The target is a bacterial DUF1330 domain-containing protein.

Target sequence: MTIKVIGLIQLNDLEAFEEYRSQVGDTVSLYQGKILSRGSFNTFLWNELKCDSFSAFVELEFPDLEHSESWANSPEYQNLLAIRSKAMKLTLFSVSV

Starting antibody Fv, with heavy and light chains each numbered sequentially: VH: QVQLVQSGAEVKKPGASVKVSCKAFGYTDNINTLHWVRQAPGQGLEWVGWIFTKFGDTNYAQKFQGRVTMTRDTSISTAYMELSRLRSDDTAVYYCARPTIGTIAFAIWGQGTMVTVSS VL: DIQMTQSPSSVSASVGDRVTIACRASESIFFYLNWYQQRPGKAPQLLIYAAILLHSGVPSRFSGSGSGTDFTLTINSLQPEDFATYYCQQYFMEPDTFGGGTKLEIK

Predicted starting complex, target first:
């Protein structure tokens, strides 16, 4: 059973975002993940969960929960948190599929 | 500064294979993705694919799937692109290129390797 | 695949001129657009990434604009070294695709 990791991104700083993106893909690959898709926010068709607005979306995939958690807690990814915080506000969550 | 140095020009007959090398020199960051891009004479640029040099994972453009193989030897900081069953329309300059910290765009390019396929 | 269309295919201009080069994507690529310069016999060199951001060491006379599907590279006050071919590249979705190029020639 694979794990999808969903990122909802409120983009704050384009230059910082490019710097983050230049490195995050490698961290995902190091933990056997891959980036499946990305996109821009269009509109809420329904918003009963009262999600804050965001501007971008990313979808990652990992073989299982253990890989996704190892990635999220990894030194390689954690080293990016400063530049990530400058680049965006992020909600990052996993789902089983 | 990171430099990419490629192997020399090659002349091949149709049906042969070619293997182009790309060696990294200088200070390196932790970025492991290397791209290959080709350019036929008088034409634009065409993406061939990438290799993740740490583990050897690859992704090829569909056009080249089945004919291209990308490999690496981490002990000598060298990546390779092999293209098989060569045709005259494979005549091109083949570049390796990579990102750097700051952008995922191709900030660093090799000098190019001319591959000529002629009978 | 996302198709990238550049226009014009060539342009003649004089030193000191202002030149604009257009690039259009077949579907939205948001801001995922790079510009490269290629001098004859040389490898391409990165000019602009993320549609608008100047790469380190690139003169400020170069600028990029646009988002979505329509993008522009502008060169203000052309210099002799700017006569080259210019390529856009989308990096939103694999395969990465390039525009056909715009050759900038001295008048």

All structures here are computed, and each outcome comes from comparing predicted interfaces, not from measurement.

Trial 1 is light F30L+F31L, in CDR-L1. F30 rests on target S40, and F31 on target L11, L14 and F17. The predicted affinity trails that of the incumbent, the starting design. The variant cannot be placed reliably on the target, though the smaller leucines may cover this surface less well.

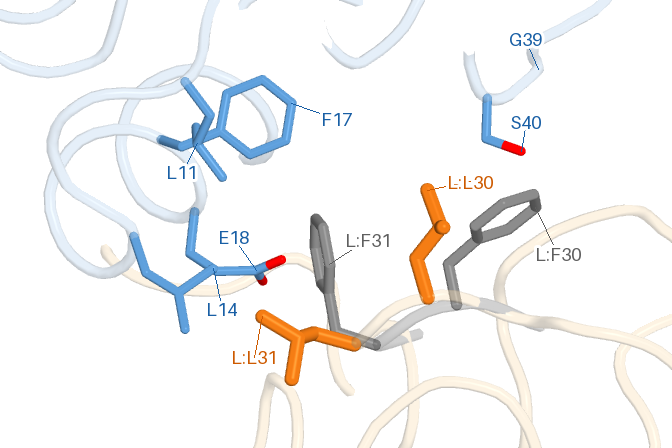
Light F30L+F31L near target L11, L14, F17 and S40, with old side chains gray, new ones orange and target residues blue. Each close-up shows one of several predicted models, with close polar atoms joined by dashes; some don't hold up in repeat predictions, and the text doesn't count them.

Trial 2 is heavy I104P, in CDR-H3, where isoleucine only grazes target E18, R21 and S22. The substitution is predicted to destabilize the complex. The proline's placement is uncertain, so contacts offer no explanation.

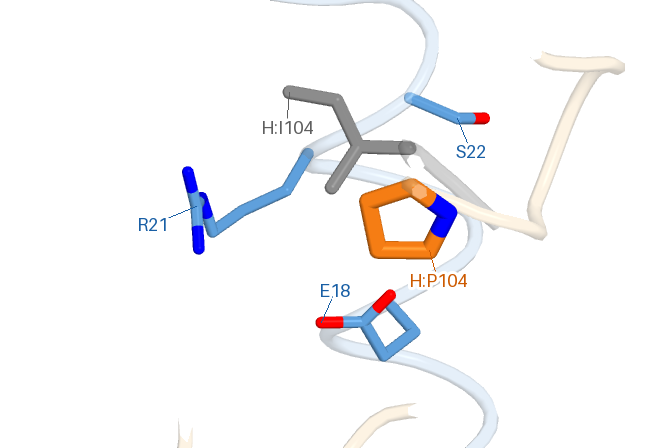
Heavy I104P laid onto the earlier design's pose, beside target E18, R21 and S22.

Trial 3 is light Y49L, replacing a framework tyrosine that lies against target E18. It is a predicted loss for binding. No dependable binding geometry emerges, but leucine has no polar group to offer a carboxylate.

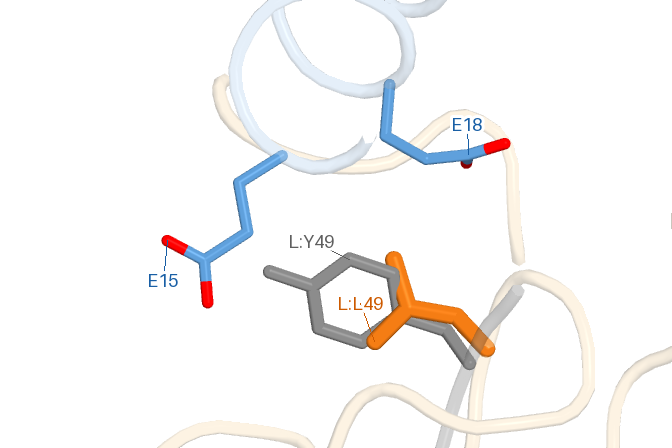
Light Y49L beside target E15 and E18.

Trial 4 is light I52D+F92E. I52, in CDR-L2, touches target L14, while F92, in CDR-L3, lies against target R38 and hydrogen-bonds to it through the backbone. The target is expected to find this variant a looser partner. Its contacts are unresolved, although a charge beside hydrophobic L14 is a plausible cost.

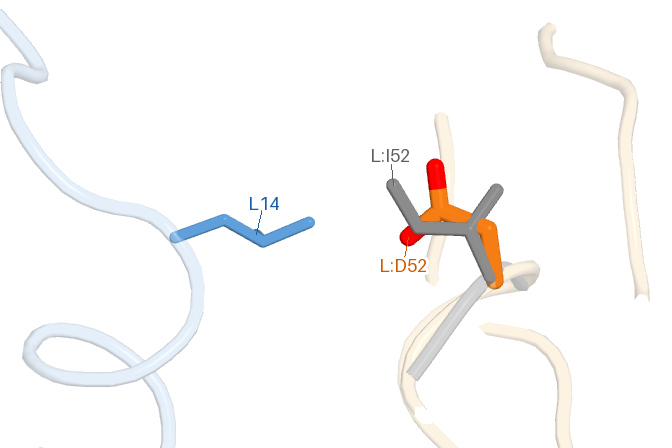
Light I52D laid onto the earlier design's pose, beside target L14.

Trial 5 is light F30Q+Y49N, exchanging the rings on target S40 and E18 for amides. The predicted effect is weaker binding. The modelled arrangement is unreliable, and lost ring surface at either position could be responsible.

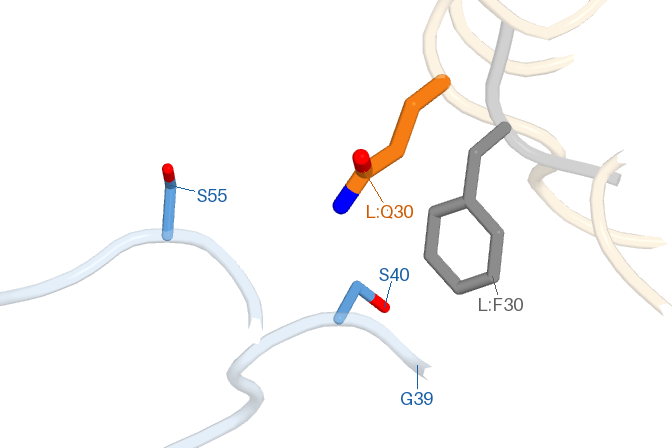
Light F30Q beside target G39, S40 and S55.

Trial 6 is heavy K54L + light F92Y. K54, in CDR-H2, touches target L30, and F92 meets target R38. The computed affinity falls below the incumbent's. With no trustworthy placement, the cause stays open.

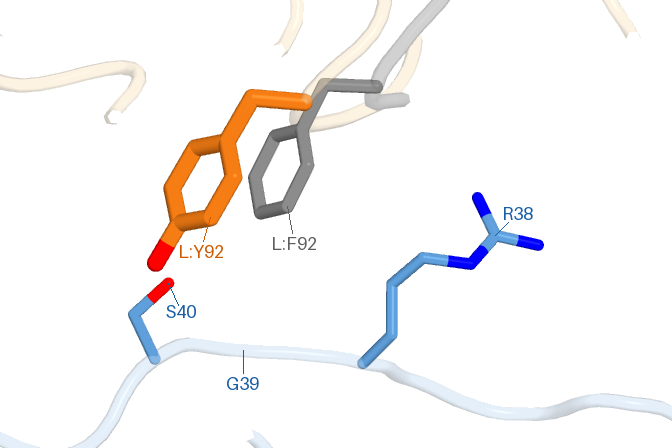
Light F92Y beside target R38, G39 and S40.

Trial 7 is heavy I104L + light Y32R. I104 skims target E18, R21 and S22, and Y32, in CDR-L1, leans on R21. The modelled outcome is a less stable complex. The new contacts are uncertain, but the introduced arginine may repel target R21.

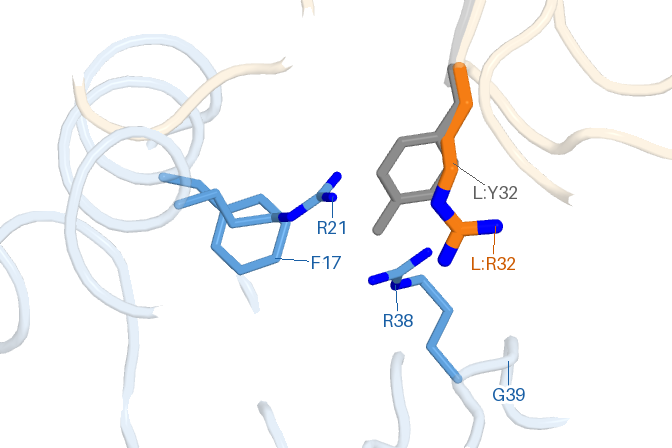
Light Y32R laid onto the earlier design's pose, near target F17, R21 and R38.

Trial 8 is heavy F52N + light Y49H. F52, in CDR-H2, covers target D26, S29 and L30, and Y49 touches target E18. The pair is a large predicted gain for binding and becomes the incumbent. N52 hydrogen-bonds to D26, while H49 stays against E18 and adds a hydrogen bond to it. Heavy F55 reaches target S29, although heavy K54 leaves L30 and heavy T103 loses its bond to E18. Polar partners probably suit these carboxylates, but the two substitutions' shares cannot be separated.

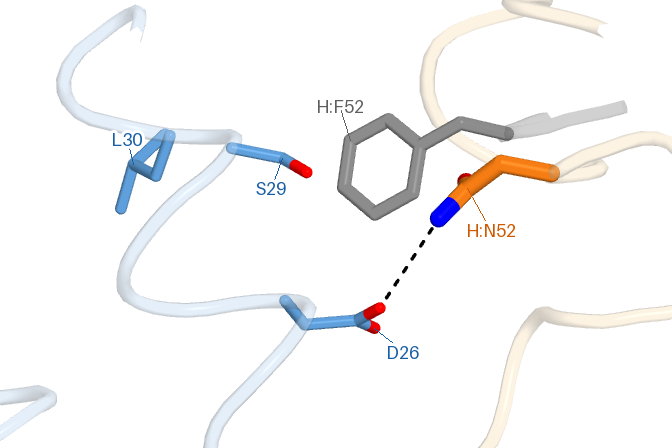
Heavy F52N beside target D26, S29 and L30.

Trial 9 is heavy F55V, in CDR-H2, where the ring sits on target S29 and L30. The target is expected to find this variant a tighter partner, and it is carried forward. Valine keeps both contacts, and heavy D57 gains a hydrogen bond to S29. The smaller side chain may let the loop settle closer.

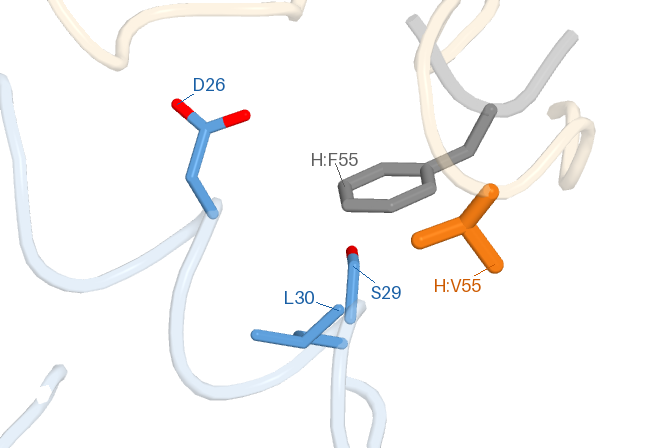
Heavy F55V beside target D26, S29 and L30.

Trial 10 is light L53F+F92W. L53, in CDR-L2, touches target L14 and E15, while F92 contacts target R38 and G39, with its backbone bond to R38. Binding is predicted to get much weaker. Both new rings keep those neighbours, but the backbone bond disappears. So do the bond from light H49 to target E18 and the contacts of light Y32 with R38 and light A50 with L14. Extra bulk at either site may displace the light chain.

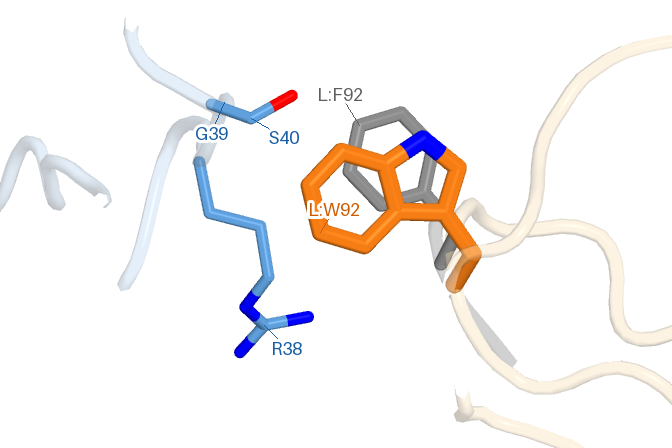
Light F92W beside target R38, G39 and S40.

Trial 11 is heavy I31Y+I104M. I31, in CDR-H1, scarcely reaches target S22 and D26, and I104 now rests on target R21. The predicted affinity trails the incumbent's by a wide margin. Y31 meets S22, and M104 contacts target E18, R21 and S22, with a backbone hydrogen bond to E18. These added contacts do not explain the loss.

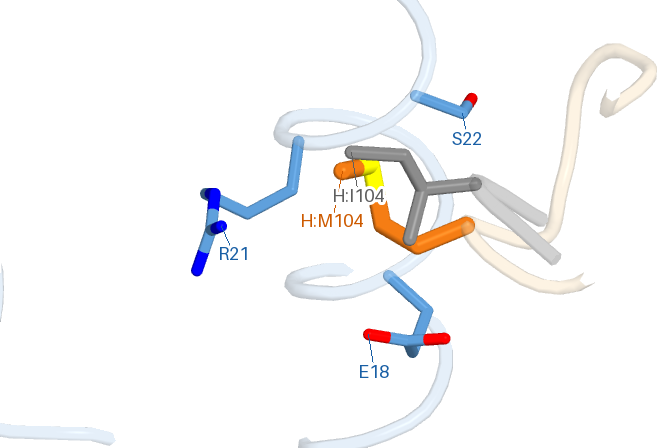
Heavy I104M beside target E18, R21 and S22.

Trial 12 is heavy N30H + light F92E. N30, in CDR-H1, brushes target D26, while F92 lies on target R38 and G39. The complex's computed stability is about unchanged, and the incumbent stays. H30 remains peripheral, and E92 gives up both close contact and the backbone bond to R38. Light Y32 shifts from R38 to target F17, and light Y91 gains target R21, which may compensate.

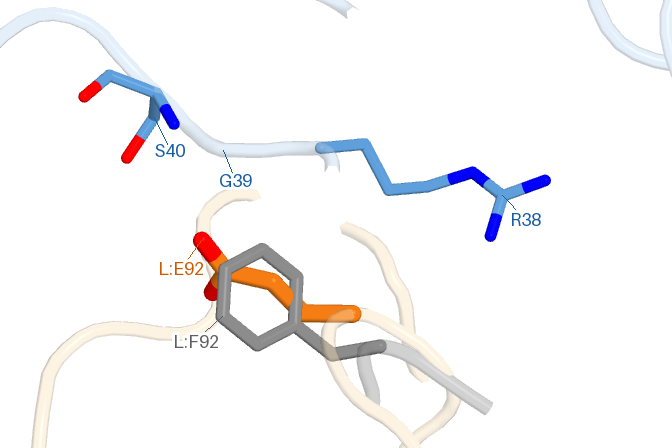
Light F92E beside target R38, G39 and S40.

Trial 13 is light F30M+Y91N. F30 touches target S40, and Y91, in CDR-L3, contacts and hydrogen-bonds to target E18. The pair is a predicted gain for binding and becomes the incumbent. M30 spans target G39 and S40, while N91 leaves E18 and only grazes target R21 and R38. Flexible methionine may fit the strand better, or removing the tyrosine may ease crowding, but neither is tested alone.

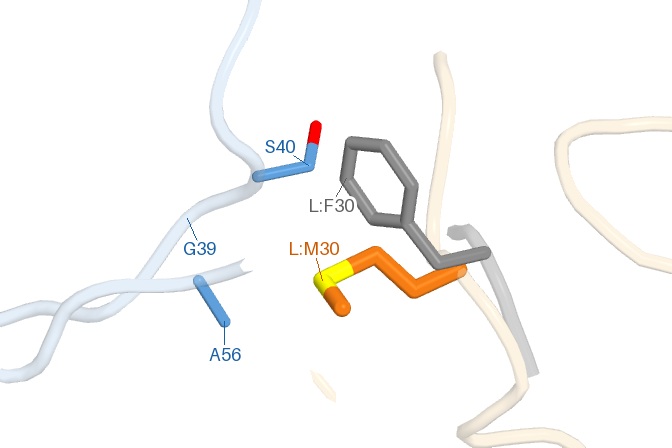
Light F30M beside target G39, S40 and A56.

Trial 14 is light Y32N, replacing a ring set against target R21 and R38. Predicted binding is neither clearly stronger nor weaker, so tyrosine stays. N32 hydrogen-bonds to R21 and light M30 reaches target A56, while light F92 loses its backbone bond to R38. The gains and losses appear to cancel.

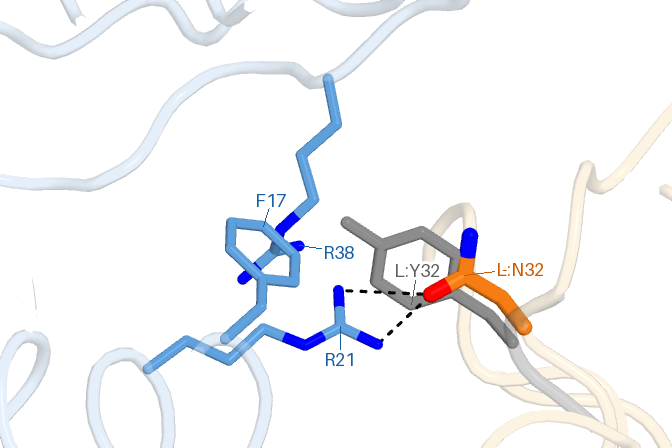
Light Y32N beside target F17, R21 and R38.

Trial 15 is heavy I104P, now in an incumbent whose isoleucine touches target R21 and S22. The substitution is predicted to stabilize the complex and is kept. Proline holds both contacts and adds target E18, and light M30 reaches target A56. Its ring may stiffen CDR-H3 in a suitable shape. Since the same substitution loses in trial 2, the benefit seems to depend on the intervening changes.

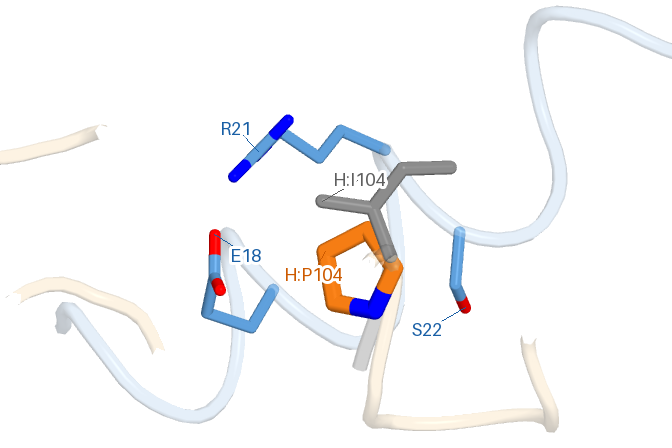
Heavy I104P beside target E18, R21 and S22.

The best design carries heavy F52N+F55V+I104P and light F30M+Y49H+Y91N. It ranks far above the start, with a confidently predicted interface.

Its sequence: VH: QVQLVQSGAEVKKPGASVKVSCKAFGYTDNINTLHWVRQAPGQGLEWVGWINTKVGDTNYAQKFQGRVTMTRDTSISTAYMELSRLRSDDTAVYYCARPTIGTPAFAIWGQGTMVTVSS VL: DIQMTQSPSSVSASVGDRVTIACRASESIMFYLNWYQQRPGKAPQLLIHAAILLHSGVPSRFSGSGSGTDFTLTINSLQPEDFATYYCQQNFMEPDTFGGGTKLEIK

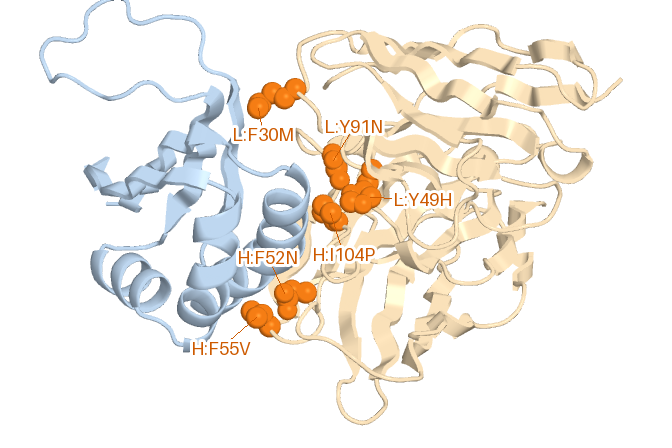
The whole final complex, with the target pale blue, the binder pale orange and side chains that differ from the start as orange spheres.

The predictions favor hydrogen-bonding partners for the polar residues of the target's helical face. Heavy N32 and N52 serve target D26, light H49 serves E18, heavy D57 serves S29, and light N91 reaches R21 in the final model. At light 49, histidine offers both a ring and a hydrogen bond, whereas variants with leucine or asparagine rank lower.

Around these bonds, the models favor compact nonpolar side chains: heavy V55 on target S29 and L30 and, once the other substitutions are present, heavy P104 on E18, R21 and S22. Heavy I101 covers target E19 and Q23, and the heavy G102 backbone bonds to S22. Nonpolar light F31, A50, I52 and L53 surround target L14, while flexible light M30 fits against S40 and A56. Light Y32 and F92 meet target R38, though each can be replaced at little predicted cost in some settings.

The predictions argue against charge beside target L14, arginine facing target R21, and added bulk at light 53 and 92 or heavy 31 and 104. Each of these cautions rests on paired substitutions, so none can be pinned on a single residue.